The target is a VOC domain-containing protein from Synechocystis, and the sequence shown may be just one domain of it.

Target sequence: MVFCKKAFLTIGTVHFAEVVAFYQCLLEQQPHPYAPVHYAEFHLPGMALAIFSPHSDHVQEFSCSDPSGFSLCLEVADLTTAIANIAEFHPSILKNSIIDASHGREIYLYDPAGNRLILHESC

The site centers on the target helix running from T80 to E88, with hydrophobic L94 and I98 nearby and a polar loop, E28 to Q30, at one edge. An 82-residue minibinder meets it mainly through its strands.

Starting binder sequence: GKKTKYKARIRKDPQGNLRLMITAKTPDYIAVYTFYYDKKKKKFELSHVVYFHPDGSITFDIDEKDEEVIKKAEKIAKKILQ

Predicted complex (target, then binder):
Amino acid sequence: MVFCKKAFLTIGTVHFAEVVAFYQCLLEQQPHPYAPVHYAEFHLPGMALAIFSPHSDHVQEFSCSDPSGFSLCLEVADLTTAIANIAEFHPSILKNSIIDASHGREIYLYDPAGNRLILHESC
Amino acid sequence: GKKTKYKARIRKDPQGNLRLMITAKTPDYIAVYTFYYDKKKKKFELSHVVYFHPDGSITFDIDEKDEEVIKKAEKIAKKILQ
Repeated sequence: MVFCKKAFLTIGTVHFAEVVAFYQCLLEQQPHPYAPVHYAEFHLPGMALAIFSPHSDHVQEFSCSDPSGFSLCLEVADLTTAIANIAEFHPSILKNSIIDASHGREIYLYDPAGNRLILHESC
Repeated sequence: GKKTKYKARIRKDPQGNLRLMITAKTPDYIAVYTFYYDKKKKKFELSHVVYFHPDGSITFDIDEKDEEVIKKAEKIAKKILQ
């Protein structure tokens, strides 16, 4: 078993600038630490989200996203306000539908590299 | 009779831009109006409106369709200047 002091999410992408800009807008946060082209780290409640450019040896691995079971789930206080804000910089969210669930409602969206996010509002 | 309910929220983004969002909840749909404060004009200017329709569709528009929302944004701008 691996002992782990802390966990965080990393996104390797050949679309570094676009993905960083997306998360800057989504999280209303400047990344820190930030190394242009190479690395950007965002801070969520309870975890970090880091964006990196892949090594040349691994570029193909990060060149496009296949369907994945992973999602970044963000709990939001007001789903309609969140969607309206996101639509300004990421209009593709408008193609998705709000899904009702037993304990809330949610909407899917995809970052510029095709990674899934779920915005969830509890009832 | 009028049954539209309004809720306003105002926030400052990390760049210092002042964003006002007004939700209009009507019997038929929900509309979220987004305004940005123009420091030179000293008023909120409409950026866009997002509509949430009963059929589950979500639409985006840049035209204002509710004069009451515009009046509310003007009142809020005056309070900021005081």

Every structure and effect described here comes from computational prediction rather than measurement. Each candidate adds mutations to the baseline, the best binder so far, and is compared with it.

What happens when I58E places a charge on binder strand 5?

Result: Predicted affinity is far lower. The isoleucine rests against target I83, L94 and I98, whereas the glutamate variant has no reliable pose. Burying a charge among these hydrophobic side chains is probably costly.

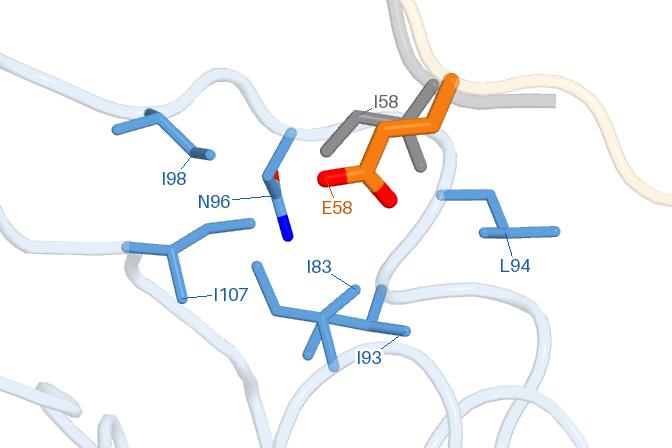
I58E laid onto the earlier design's pose near target I83, L94 and I98, with the old side chain gray, the new one orange and target residues blue. Here and below, any dashes link polar atoms that lie close in one sampled model; the discussion ignores those that don't recur across predictions.

How does P14F, in a binder loop, affect the complex?

Result: It is predicted to stabilize the complex. Proline touches only target E28, while phenylalanine also reaches Q29 and Q30, so broader coverage of that loop may explain the gain. This candidate becomes the baseline.

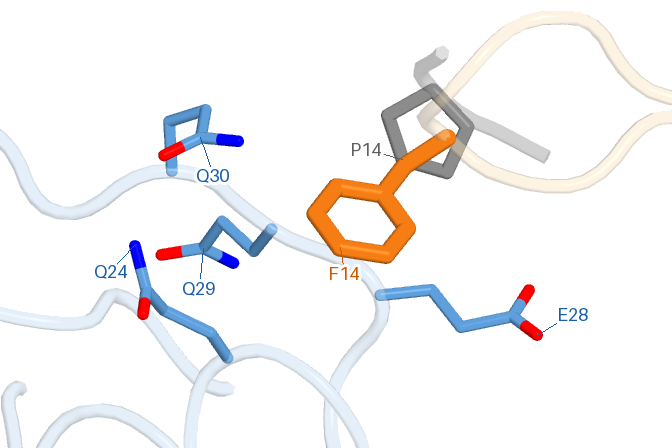
P14F beside target E28, Q29 and Q30.

What about T34K on strand 3 together with F60E on strand 5?

Result: The pair is predicted to impair binding. Threonine has no steady partner, and its replacement K34 gains a hydrogen bond to target N85 and a salt bridge to E88. However, position 60 loses target A87, keeping only L94, and binder R19 loses its salt bridge to target E28. Neither mutation can be singled out.

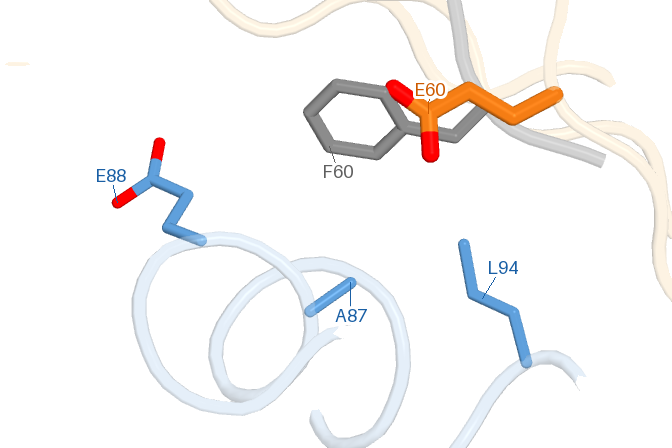
F60E near target A87, E88 and L94.

What follows from shrinking two side chains, with F52T on strand 4 and I58V on strand 5?

Result: The combination is predicted to be tolerated, and the baseline stays. T52 keeps target T80 and I98 but gives up I83. V58 holds I83 and L94 and adds I98, so the hydrophobic patch apparently remains well covered.

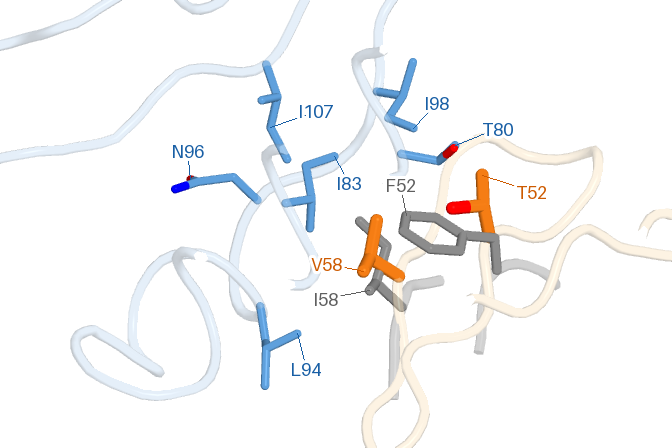
F52T and I58V near target T80, I83, L94 and I98.

How does a candidate with two new aromatics, K12Y on strand 1 and H48W on strand 4, fare?

Result: Predicted affinity decreases. Position 12 makes no lasting contact either way. Tryptophan lies against target A87, E88 and L94 but lacks the histidine's hydrogen bond to the A84 backbone, and binder F60 loses target A87. The lost bond or crowding could be responsible, though K12Y cannot be excluded.

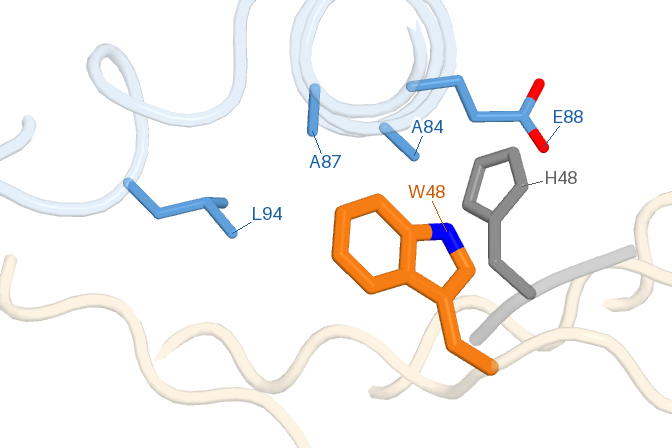
H48W among target A84, A87, E88 and L94.

What does M21F do on strand 2, facing the target helix?

Result: It is predicted to be damaging. Methionine touches target T81, A84 and N85, and phenylalanine keeps T81 and N85. A rigid ring may fit the helix less well than a flexible chain, although the contacts alone do not settle this.

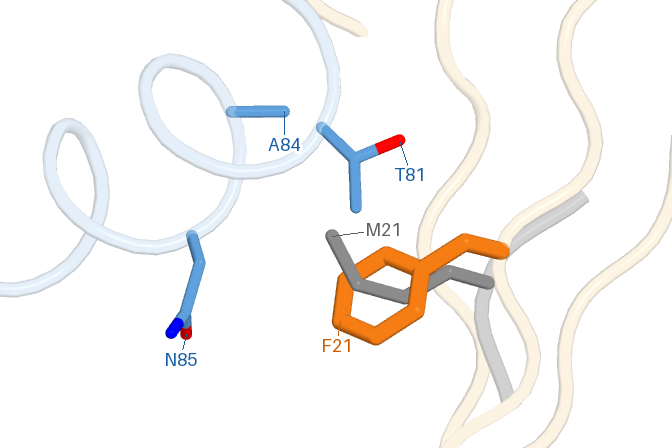
M21F facing target T81, A84 and N85.

What if F14A in the loop is paired with I58T on strand 5?

Result: Predicted affinity drops sharply, and no dependable pose emerges. Alanine removes the ring that covers target E28 to Q30, while threonine brings a hydroxyl to the spot facing I83 and L94. Either or both could matter.

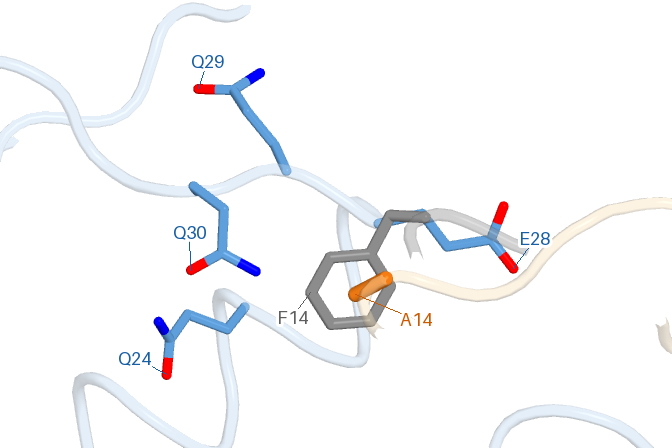
F14A near target Q24, E28, Q29 and Q30.

What comes of adding a long, charged side chain to strand 5 with G56R?

Result: Predicted affinity is about the same, so the baseline stays. Glycine only grazes target S97, while arginine forms a hydrogen bond to the I98 backbone and a salt bridge with D100. Such polar contacts may merely replace interactions with water.

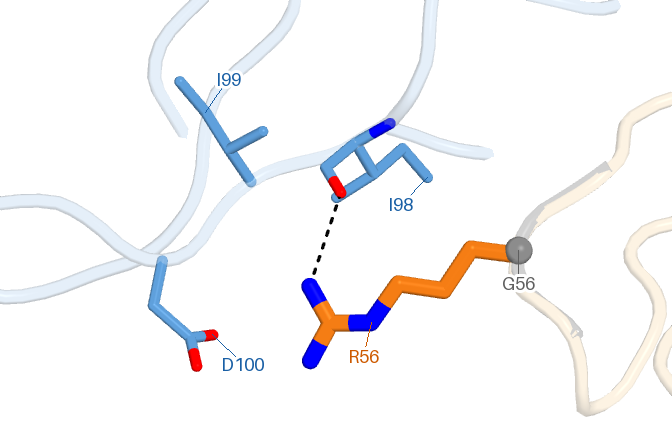
G56R beside target I98, I99 and D100.

How does the loop respond to F14L?

Result: The mutation is predicted to be tolerated, without displacing the baseline. Leucine keeps target E28 and Q29 and trades Q30 for Q24. This suggests that hydrophobic bulk matters more here than an aromatic ring.

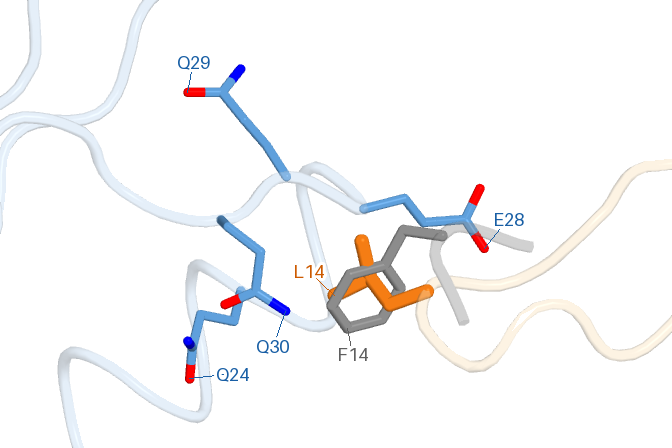
F14L against target Q24, E28, Q29 and Q30.

What happens when R19K on strand 2 accompanies T34K on strand 3?

Result: The pair is predicted to improve binding. K19 preserves the salt bridge to target E28, and K34, unlike threonine, bonds to both N85 and E88. Binder M21 loses target A84, evidently at little cost. The new polar contacts are a plausible cause, though neither mutation is tested alone. Both join F14 in the baseline.

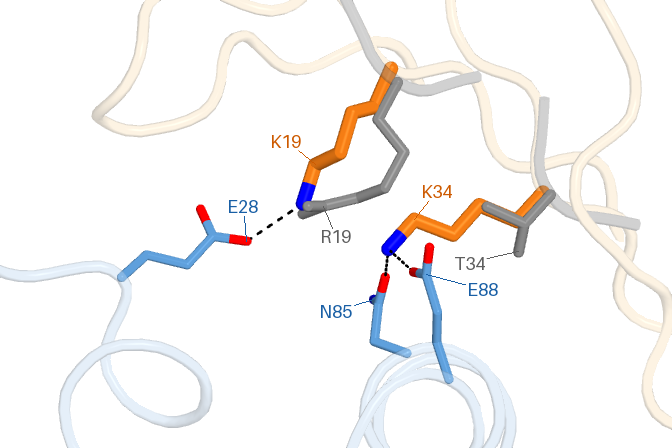
R19K and T34K with target E28, N85 and E88.

What is the effect of trimming that strand 2 lysine with K19A?

Result: Predicted affinity barely changes, and the baseline keeps K19. Alanine gives up the salt bridge to target E28, and binder F14 slips off target Q30. The bridge therefore seems dispensable, which points indirectly to K34 as the source of the previous gain.

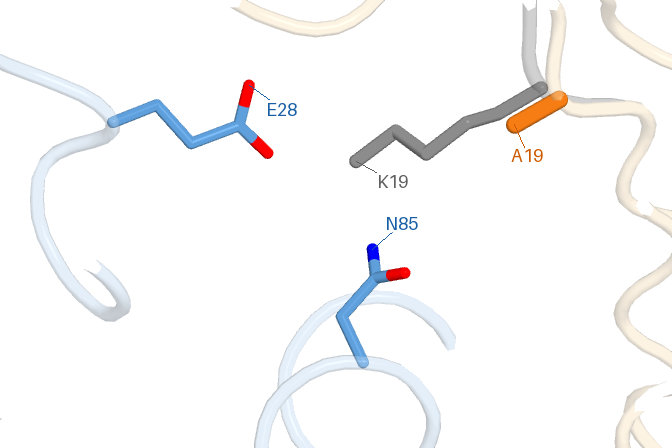
K19A near target E28 and N85.

How do the larger side chains of V32Y on strand 3 and V50M on strand 4 fare?

Result: They are predicted to destabilize the complex severely, leaving no trustworthy pose. Both valines sit against target A84, and V32 also touches T80. The tiny alanine lets the helix lie close to the binder, so added bulk at either position may force them apart.

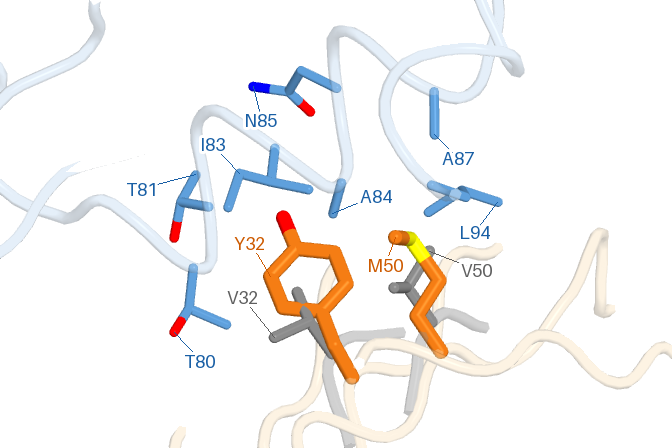
V32Y and V50M near target T80, T81, A84 and N85.

What about reversing one mutation with K34T while adding F52N?

Result: Predicted affinity is lower. Threonine only brushes target A84, giving up the bonds to N85 and E88, and binder K19 swings from target E28 to take them over. N52 keeps target T80 and I98 but loses I83. Losing K34 and making position 52 more polar could both contribute.

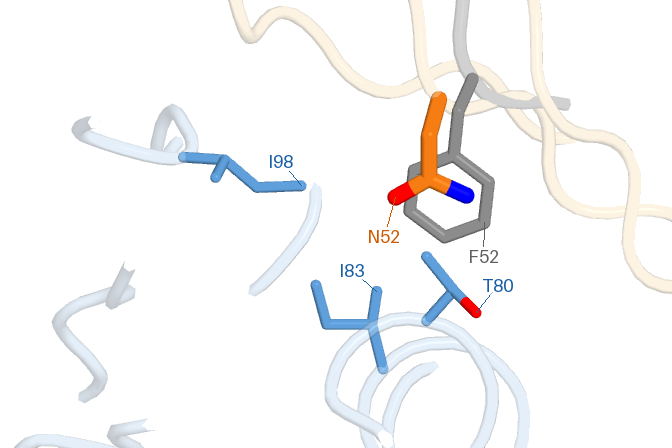
F52N near target T80, I83 and I98.

What happens when both F52S and F60V remove rings from the interface?

Result: The candidate is predicted to be strongly damaging. S52 hydrogen-bonds to target T80 but leaves I83 and I98, while V60 keeps L94 and loses A87. Binder I58 also loses target L94. Together, the mutations probably strip too much cover from the hydrophobic patch.

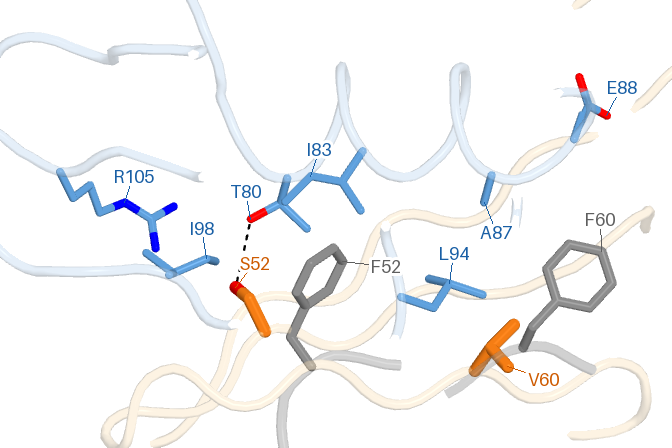
F52S and F60V near target T80, I83, A87, L94 and I98.

How does the interface respond to Y36N on strand 3 with H48N on strand 4?

Result: Predicted affinity decreases greatly. Both original rings lie against target E88, with Y36 hydrogen-bonding to it and H48 to the A84 backbone. Neither asparagine holds a steady contact. They can form hydrogen bonds but are probably too short to reach, and their separate effects are unknown.

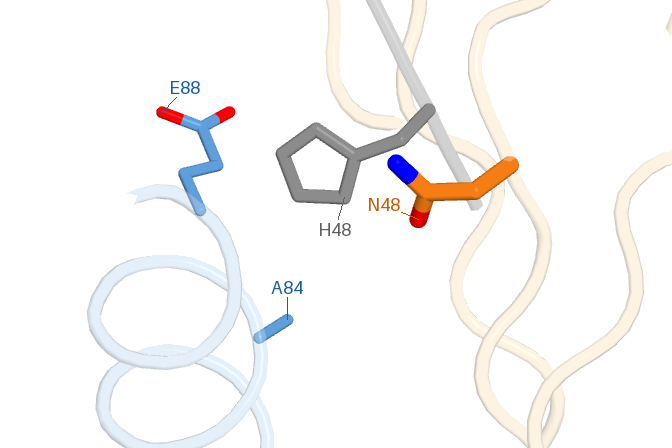
H48N near target A84 and E88.

What does an acidic residue on strand 2, M21D, do?

Result: It is predicted to impair binding severely. Methionine's contacts with target T81 and N85 give way to a negative charge close to E88, and binder Y36 loses its hydrogen bond to that glutamate. Repulsion and lost packing probably both count.

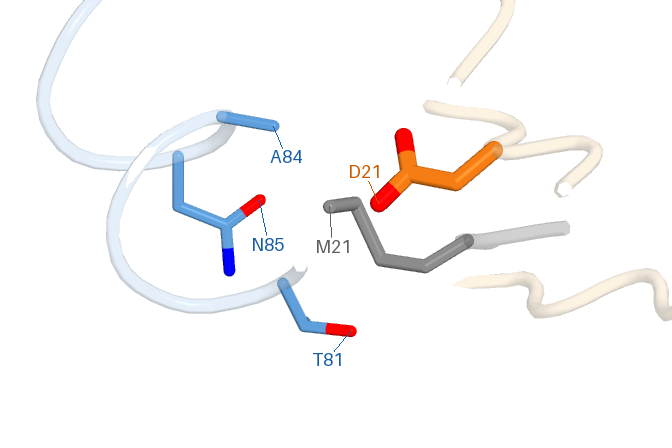
M21D facing target T81, A84 and N85.

What is the effect of a positive charge on strand 5, through F60K?

Result: It is predicted to be tolerated, leaving the baseline unchanged. Lysine loses target A87 but still touches L94, perhaps through its long carbon chain. E60 and V60 keep that same contact in candidates that fare worse, so charge, length or their accompanying mutations may make the difference.

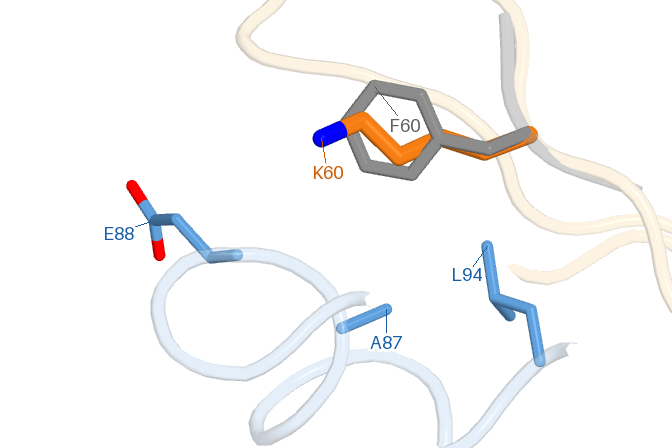
F60K near target A87, E88 and L94.

The best design overall carries P14F, R19K and T34K. Its modelled interface is confident, and its predicted affinity is far higher than that of the starting binder.

Final binder sequence: GKKTKYKARIRKDFQGNLKLMITAKTPDYIAVYKFYYDKKKKKFELSHVVYFHPDGSITFDIDEKDEEVIKKAEKIAKKILQ

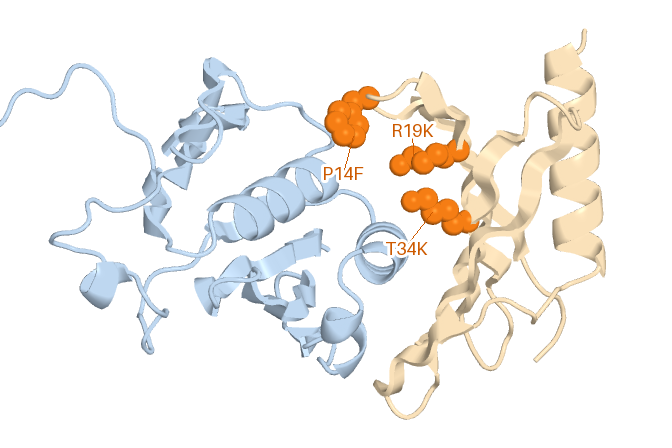
The final complex, with the target pale blue, the binder pale orange and side chains that differ from the start as orange spheres.

For this target, the predictions favor hydrophobic cover of I83, L94 and I98. Binder position 58 suits isoleucine or, alongside T52, valine. Phenylalanine at 52 and 60 completes the cover, with some latitude at each. Along the target helix, they favor compact valines at binder positions 32 and 50, methionine at 21, and K34, Y36 and H48 gathered around the target's E88. A bulky hydrophobic side chain at binder position 14, phenylalanine or leucine, suits the target's E28 loop.

Salt bridges from binder positions 19 and 56 appear optional. The predictions argue against acidic residues at 21 or 58, phenylalanine at 21, enlarging 32 and 50 together, and shrinking both rings of either the 36 and 48 pair or the 52 and 60 pair.